Side-chain substitutions in a minibinder against a bacterial sorting domain protein

The target is the secretion system C-terminal sorting domain-containing protein from Bacteria candidate phyla.

Target sequence: MPEVEQERGWDLGWLSFTNPTDGNLKVRYAYQRPTNLGIVGYDVQGRNCFSFHRRLSGQGTIGLDLTRLPEGVYLLRITEGDHQRIEKLVLLK

Starting binder sequence: MSEEIILALIKILMDLFEELKRRRDGRKKRYSERFFRKLLKQGSEAAEFFEEEAKKNPEIREELKEYKKQFEKFEKYVNEYFKRRRKQ

Backbone model:
Amino acid sequence: MPEVEQERGWDLGWLSFTNPTDGNLKVRYAYQRPTNLGIVGYDVQGRNCFSFHRRLSGQGTIGLDLTRLPEGVYLLRITEGDHQRIEKLVLLK
Amino acid sequence: MSEEIILALIKILMDLFEELKRRRDGRKKRYSERFFRKLLKQGSEAAEFFEEEAKKNPEIREELKEYKKQFEKFEKYVNEYFKRRRKQ
Repeated sequence: MPEVEQERGWDLGWLSFTNPTDGNLKVRYAYQRPTNLGIVGYDVQGRNCFSFHRRLSGQGTIGLDLTRLPEGVYLLRITEGDHQRIEKLVLLK
Repeated sequence: MSEEIILALIKILMDLFEELKRRRDGRKKRYSERFFRKLLKQGSEAAEFFEEEAKKNPEIREELKEYKKQFEKFEKYVNEYFKRRRKQ
């Protein structure tokens, strides 16, 4: 009799970013294992405004330059390995 | 994808609504009236966009209905909150 395993991610550590941001988005991370980090930004209509992907481990800070984008609210799809979530980003200039 | 966007927008509206309510405490003043006005514009544009999308993708109708309901509440609150300042 097969059992369905509950999907389990590996330990991700954590990720944080400045919000609101002035357009210089600082992303801080701490990952105990190599993690494929994806951050994709969308406007409120779902149009892709920026993408960032990088394999990271340990801790550090990444700067993303979003100063070209107009002020407003954006949606961030954050992927960390096989985990995914949507976060609000407020851009204030 | 549209459904996910709409659900996220609803959550964002609720978060911002709570932020505006807490602003009466005087402890947090993170967003200006100008910013809230920009949000109303964004929210209205999103509603128009998803209305057209709903003609092609009827599966988003319930989420869109809920979004428009929450947006209307938010809009009324923003307008009332800041209107007295302008008229005074």

Every structure and effect described here comes from a computer model's assessment of the interface, not from measurement.

K29S+K38R leaves the starting design a weaker predicted binder. Binder K29 has no stable target contact, while K38 lies against target E71. Arginine keeps the positive charge that should suit this glutamate, but the variant cannot be placed reliably on the target, so contacts do not explain the loss. Both substitutions are dropped.

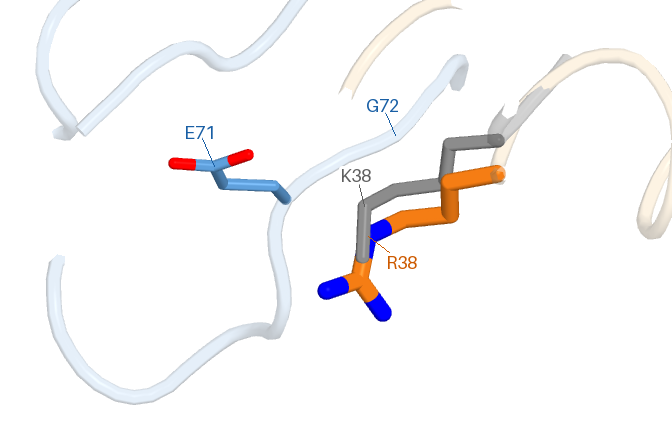
Binder K38R is shown near target E71 and G72, with the old side chain gray, the new one orange and target residues blue. In every panel, a dashed line is a polar contact in that particular model; the text counts only contacts that most of the models share.

Compared with the starting design, I12M+A46L ranks higher for predicted binding. Binder I12 touches target V73 and K88, and the longer, flexible methionine also reaches Y74 and L75 on the target's strand. Binder L46 only grazes target V44, which alanine already contacted. The wider nonpolar coverage by M12 is a plausible reason for the gain, though neither substitution is tested alone. Both carry forward.

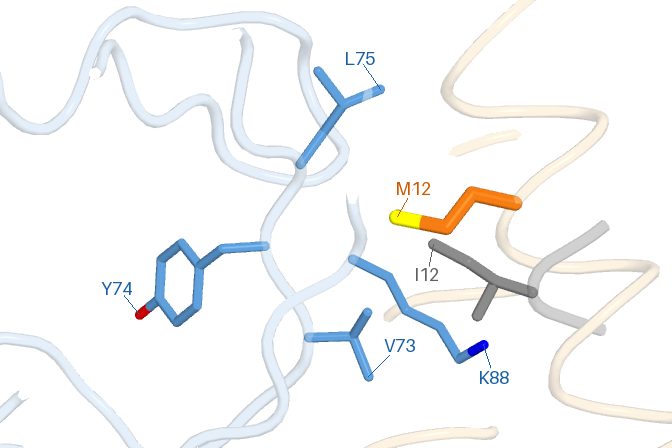
Binder I12M is shown with target V73, Y74, L75 and K88.

Adding M1L+S44D is expected to boost affinity. The binder's first residue goes from touching target Q45 and G46 to touching only G46, and binder position 44 has no lasting contact before or after. The contacts offer no clear reason for the improvement. This becomes the best design so far.

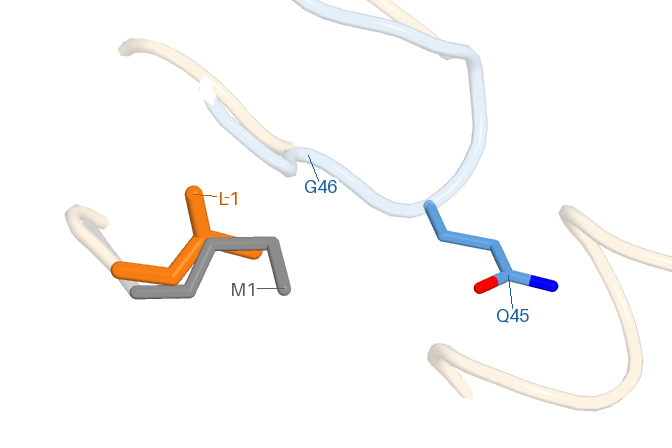
Binder M1L is shown with target Q45 and G46.

E4R+F50D makes the binder much weaker in the model. Binder E4, in helix 1, forms a salt bridge with target R77 and a hydrogen bond to Q84. Arginine loses both and brings a like charge toward R77. In helix 3, binder F50 rests against target Q45, a contact that aspartate gives up. Either loss could matter, and the pair is discarded.

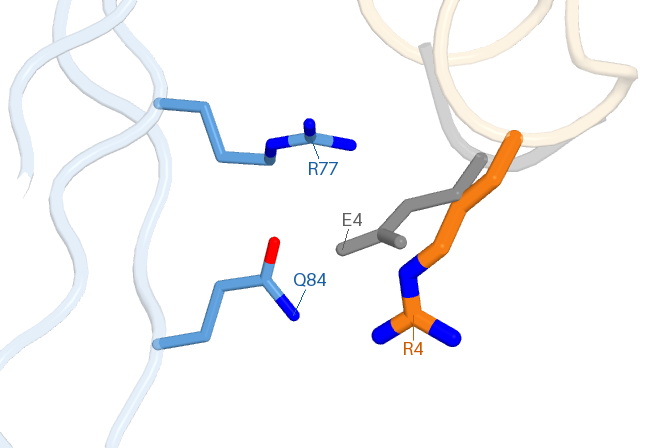
Binder E4R is shown with target R77 and Q84.

Against the best design so far, E4M+F35W ranks lower for predicted binding. Uncharged binder M4 merely brushes target R77 and Q84. Binder W35 keeps the phenylalanine's contacts with target E71, V90 and L92 and adds a hydrogen bond to the L91 backbone, but loses G72. Binder Q42 also loses its hydrogen bond to the target V73 backbone. The new bond apparently cannot make up for what is lost, and neither substitution is kept.

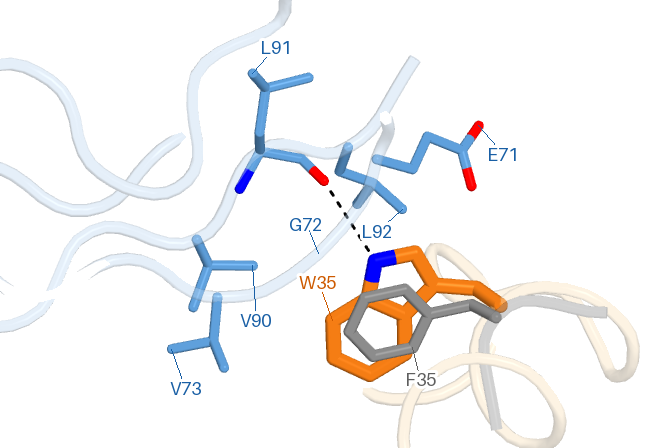
Binder F35W is shown with target E71, G72, V73, V90, L91 and L92.

Incorporating L16V+Y67F raises predicted affinity. Binder V16 retains the leucine's contacts with target V73 and K88 and adds target M1. Binder L39 also settles against target V73, and binder L46 against target V44, so the smaller valine may let the helices sit closer. Binder position 67, in helix 4, has no stable target contact either way, but could act through the binder's fold. Both substitutions join the best design so far.

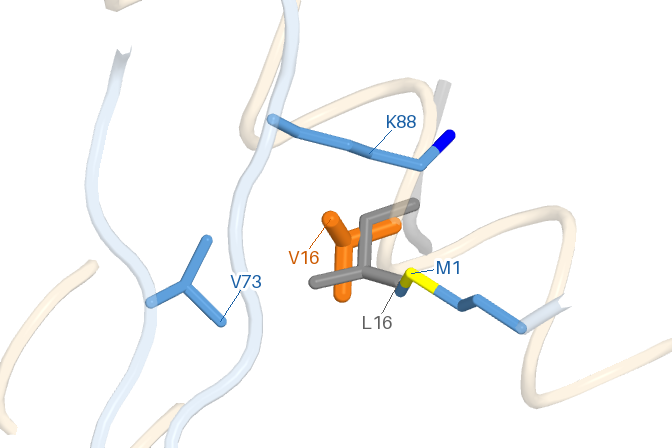
Binder L16V is shown with target M1, V73 and K88.

Q42T+L46W leaves a far weaker predicted binder. Binder Q42 lies against target V44 and G72 and hydrogen bonds to the V73 backbone, while binder L46 also meets V44. Threonine is probably too short to make that bond, and tryptophan may crowd the target loop. The variant has no dependable modelled arrangement in which to check either idea, and it is dropped.

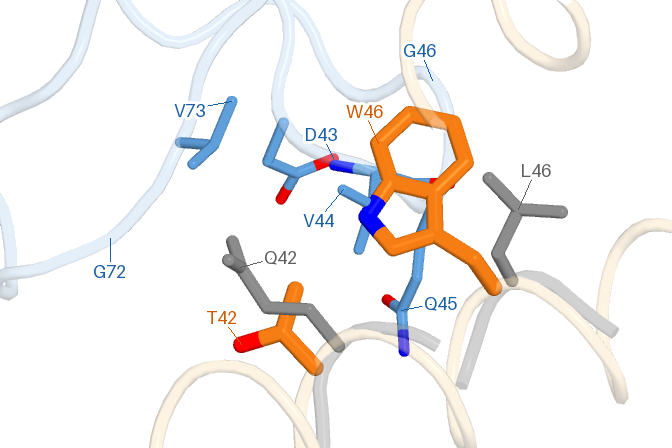
Binder Q42T+L46W is overlaid on the earlier design's pose, beside target D43, V44, Q45, G46, G72 and V73.

Set beside the best design so far, E19S+E45D ranks about equally for computed binding. Binder E19 touches target M1 and forms a salt bridge with K88, and serine does neither. Binder position 45 only skims target V44 and Q45 with either acid. The salt bridge therefore seems dispensable, as ion pairs often are when water competes for them. The pair is not adopted.

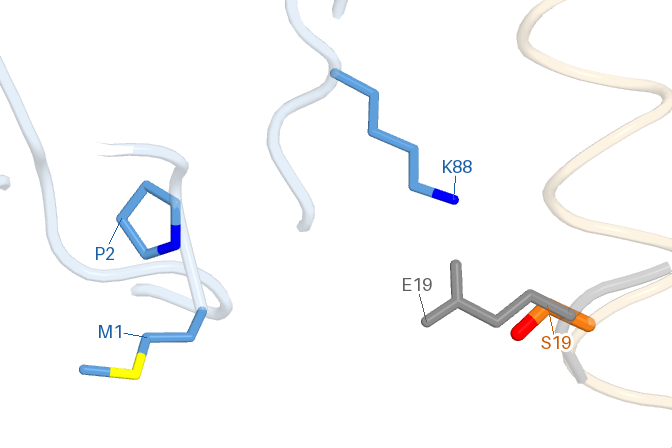
Binder E19S is shown with target M1, P2 and K88.

Introducing E4D+L9A is predicted to reduce affinity sharply. The shorter binder D4 keeps the salt bridge to target R77 but loses the hydrogen bond to Q84. Binder L9 spans target V44 and L75, whereas alanine reaches only V44. Binder M12 also loses target Y74, and binder L39 loses target V73. Preserving charge is not enough here, perhaps because reach matters at one or both positions. Neither substitution stays.

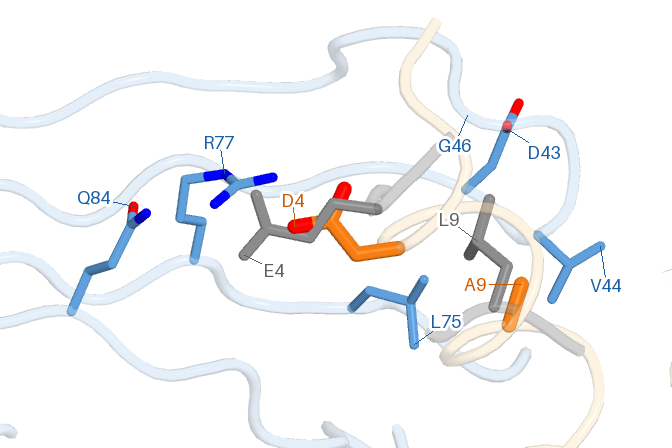
Binder E4D+L9A is shown with target D43, V44, G46, L75, R77 and Q84.

V16L+F35M gives a much weaker binder in the prediction. Restoring leucine at binder position 16 removes its contact with target M1. Binder M35 holds on to target G72 and L92 but loses E71 and V90, suggesting that a flexible chain covers this patch less well than a flat ring. The two effects cannot be separated, and the binder keeps V16 and F35.

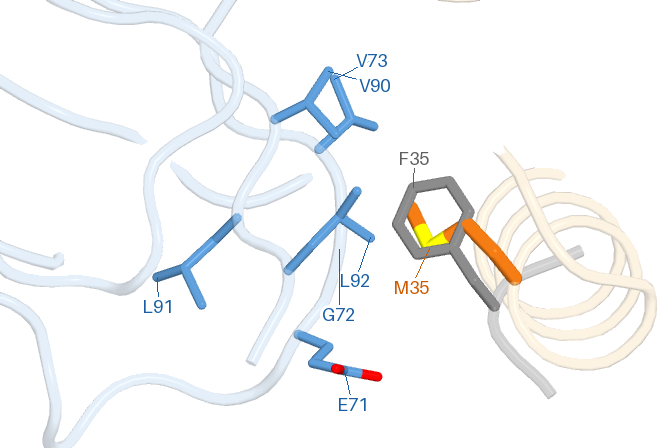
Binder F35M is shown with target E71, G72, V73, V90, L91 and L92.

Benchmarked against the best design so far, A8F+F49L ranks far lower for predicted binding. Binder F8 adds target I86 to the alanine's contact with L75, and binder L49 still meets target Q45. Elsewhere, however, binder I5 loses target Y42, and binder Q42 loses both target G72 and its hydrogen bond to the V73 backbone. A ring in place of a methyl group may wedge the surfaces apart even as it gains a local contact. The pair is set aside.

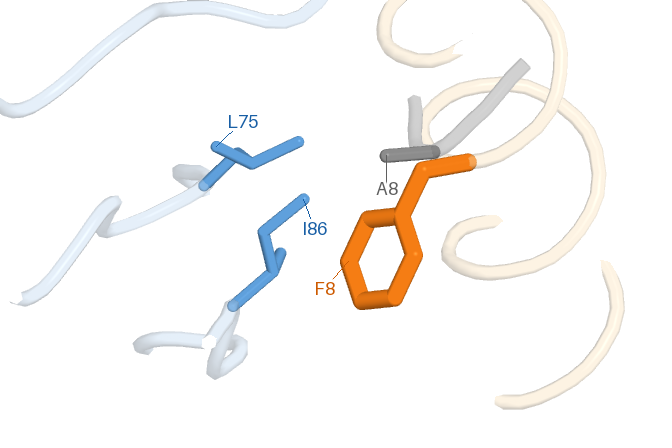
Binder A8F is shown with target L75 and I86.

Incorporating R34Y+Q42I is expected to cut affinity severely. Binder R34 forms a salt bridge with target E71, which neutral tyrosine cannot do. Isoleucine at binder position 42 lacks the amide that bonds to the target V73 backbone. These are chemical inferences, since the model finds no trustworthy placement for the variant. It is not carried forward.

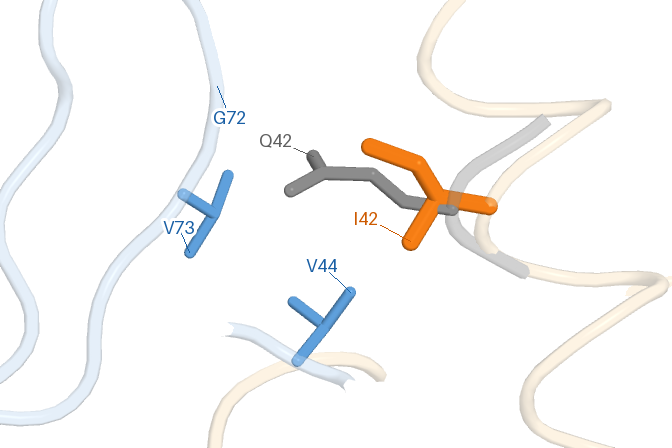
Binder Q42I is shown with target V44, G72 and V73.

E45R+F50L leaves the binder far weaker by prediction. Binder R45 makes fuller contact with target Q45 than the glutamate does, but binder L50 loses the phenylalanine's contact with that same residue. Binder R30 also parts from target P20, and binder F35 from target E71. The lost ring or the reversed charge may shift how helix 3 sits. Both substitutions are dropped.

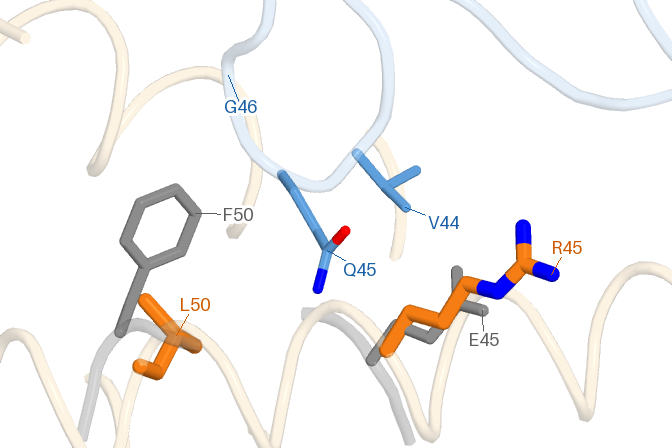
Binder E45R+F50L is shown with target V44, Q45 and G46.

Relative to the best design so far, E19Q+F35R ranks much lower for computed binding. Its position on the target is uncertain, so only the old contacts can guide us. Binder E19 pairs with target K88, but losing that bridge was tolerated in E19S+E45D. Suspicion falls more on F35R, which puts a charge where the ring met nonpolar target V90 and L92, although it is not tested alone. Neither is retained.

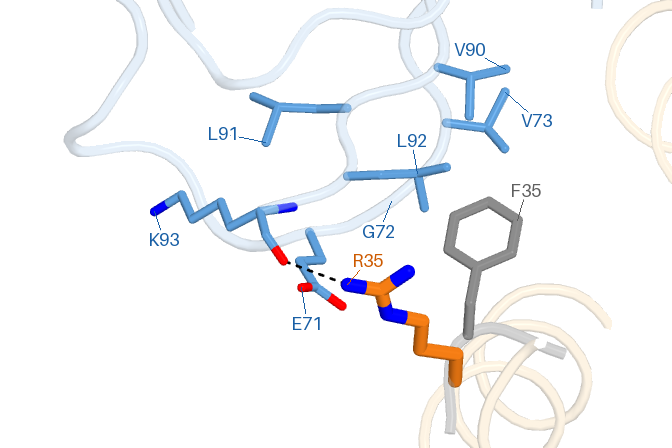
Binder F35R is shown with target E71, G72, V73, V90, L91, L92 and K93.

Adding L9R+R23K greatly reduces predicted affinity. R23K is a conservative change in a binder loop that only grazes target M1 and P2. L9R replaces the leucine lying against target V44 and L75 with a charged group that is costly to bury. That seems the likelier cause, though there is no reliable model of the new contacts. The design is discarded.

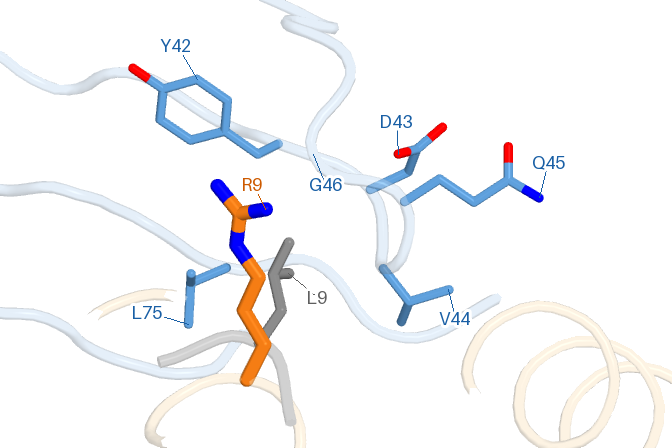
Binder L9R is shown with target Y42, D43, V44, Q45, G46 and L75.

M12E+Q42M leaves a much weaker predicted binder. Glutamate at binder position 12 might pair with target K88, but it would also face the largely nonpolar V73, Y74 and L75 stretch that methionine covers. Methionine at binder position 42 has roughly the length of glutamine without the amide that bonds to the target backbone. The variant cannot be positioned with confidence, so both explanations remain tentative, and it is dropped.

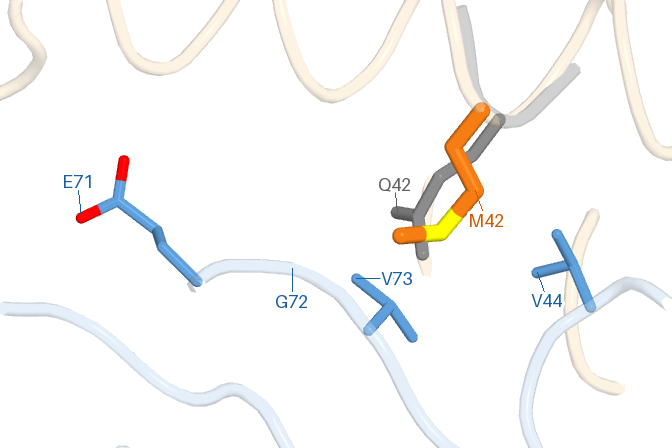
Binder Q42M is overlaid on the earlier design's pose, beside target V44, E71, G72 and V73.

The best design overall is M1L+I12M+L16V+S44D+A46L+Y67F. It ranks far above the start for predicted binding, and its interface is modelled with confidence.

Final binder sequence: LSEEIILALIKMLMDVFEELKRRRDGRKKRYSERFFRKLLKQGDELAEFFEEEAKKNPEIREELKEFKKQFEKFEKYVNEYFKRRRKQ

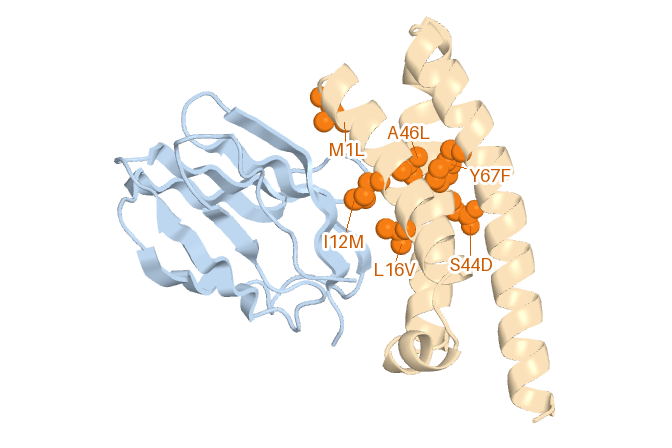
The whole final complex is shown with the target pale blue, the binder pale orange and the side chains that differ from the start as orange spheres.

The predictions favor a binder that covers target V44, V73 and L75 with well-fitted nonpolar side chains, though paired substitutions make each single-position preference an inference. On binder helix 1, that means a small A8, leucine at 9, a long M12 and a compact V16, supported by I5. On binder helix 3, it means L39 and L46, with phenylalanine at 35 against target V90 and L92, and at 49 and 50 against target Q45.

The favored polar anchors are binder E4, reaching target R77 and Q84, and binder Q42, bonding to the target V73 backbone. Binder R34 and K38 sit at target E71, while the salt bridge from binder E19 appears optional. The predictions argue against charge at binder positions 9, 12 and 35, large rings at 8 and 46, smaller side chains at 9 and 50, and replacing E4 or Q42, even with a residue of similar charge or size.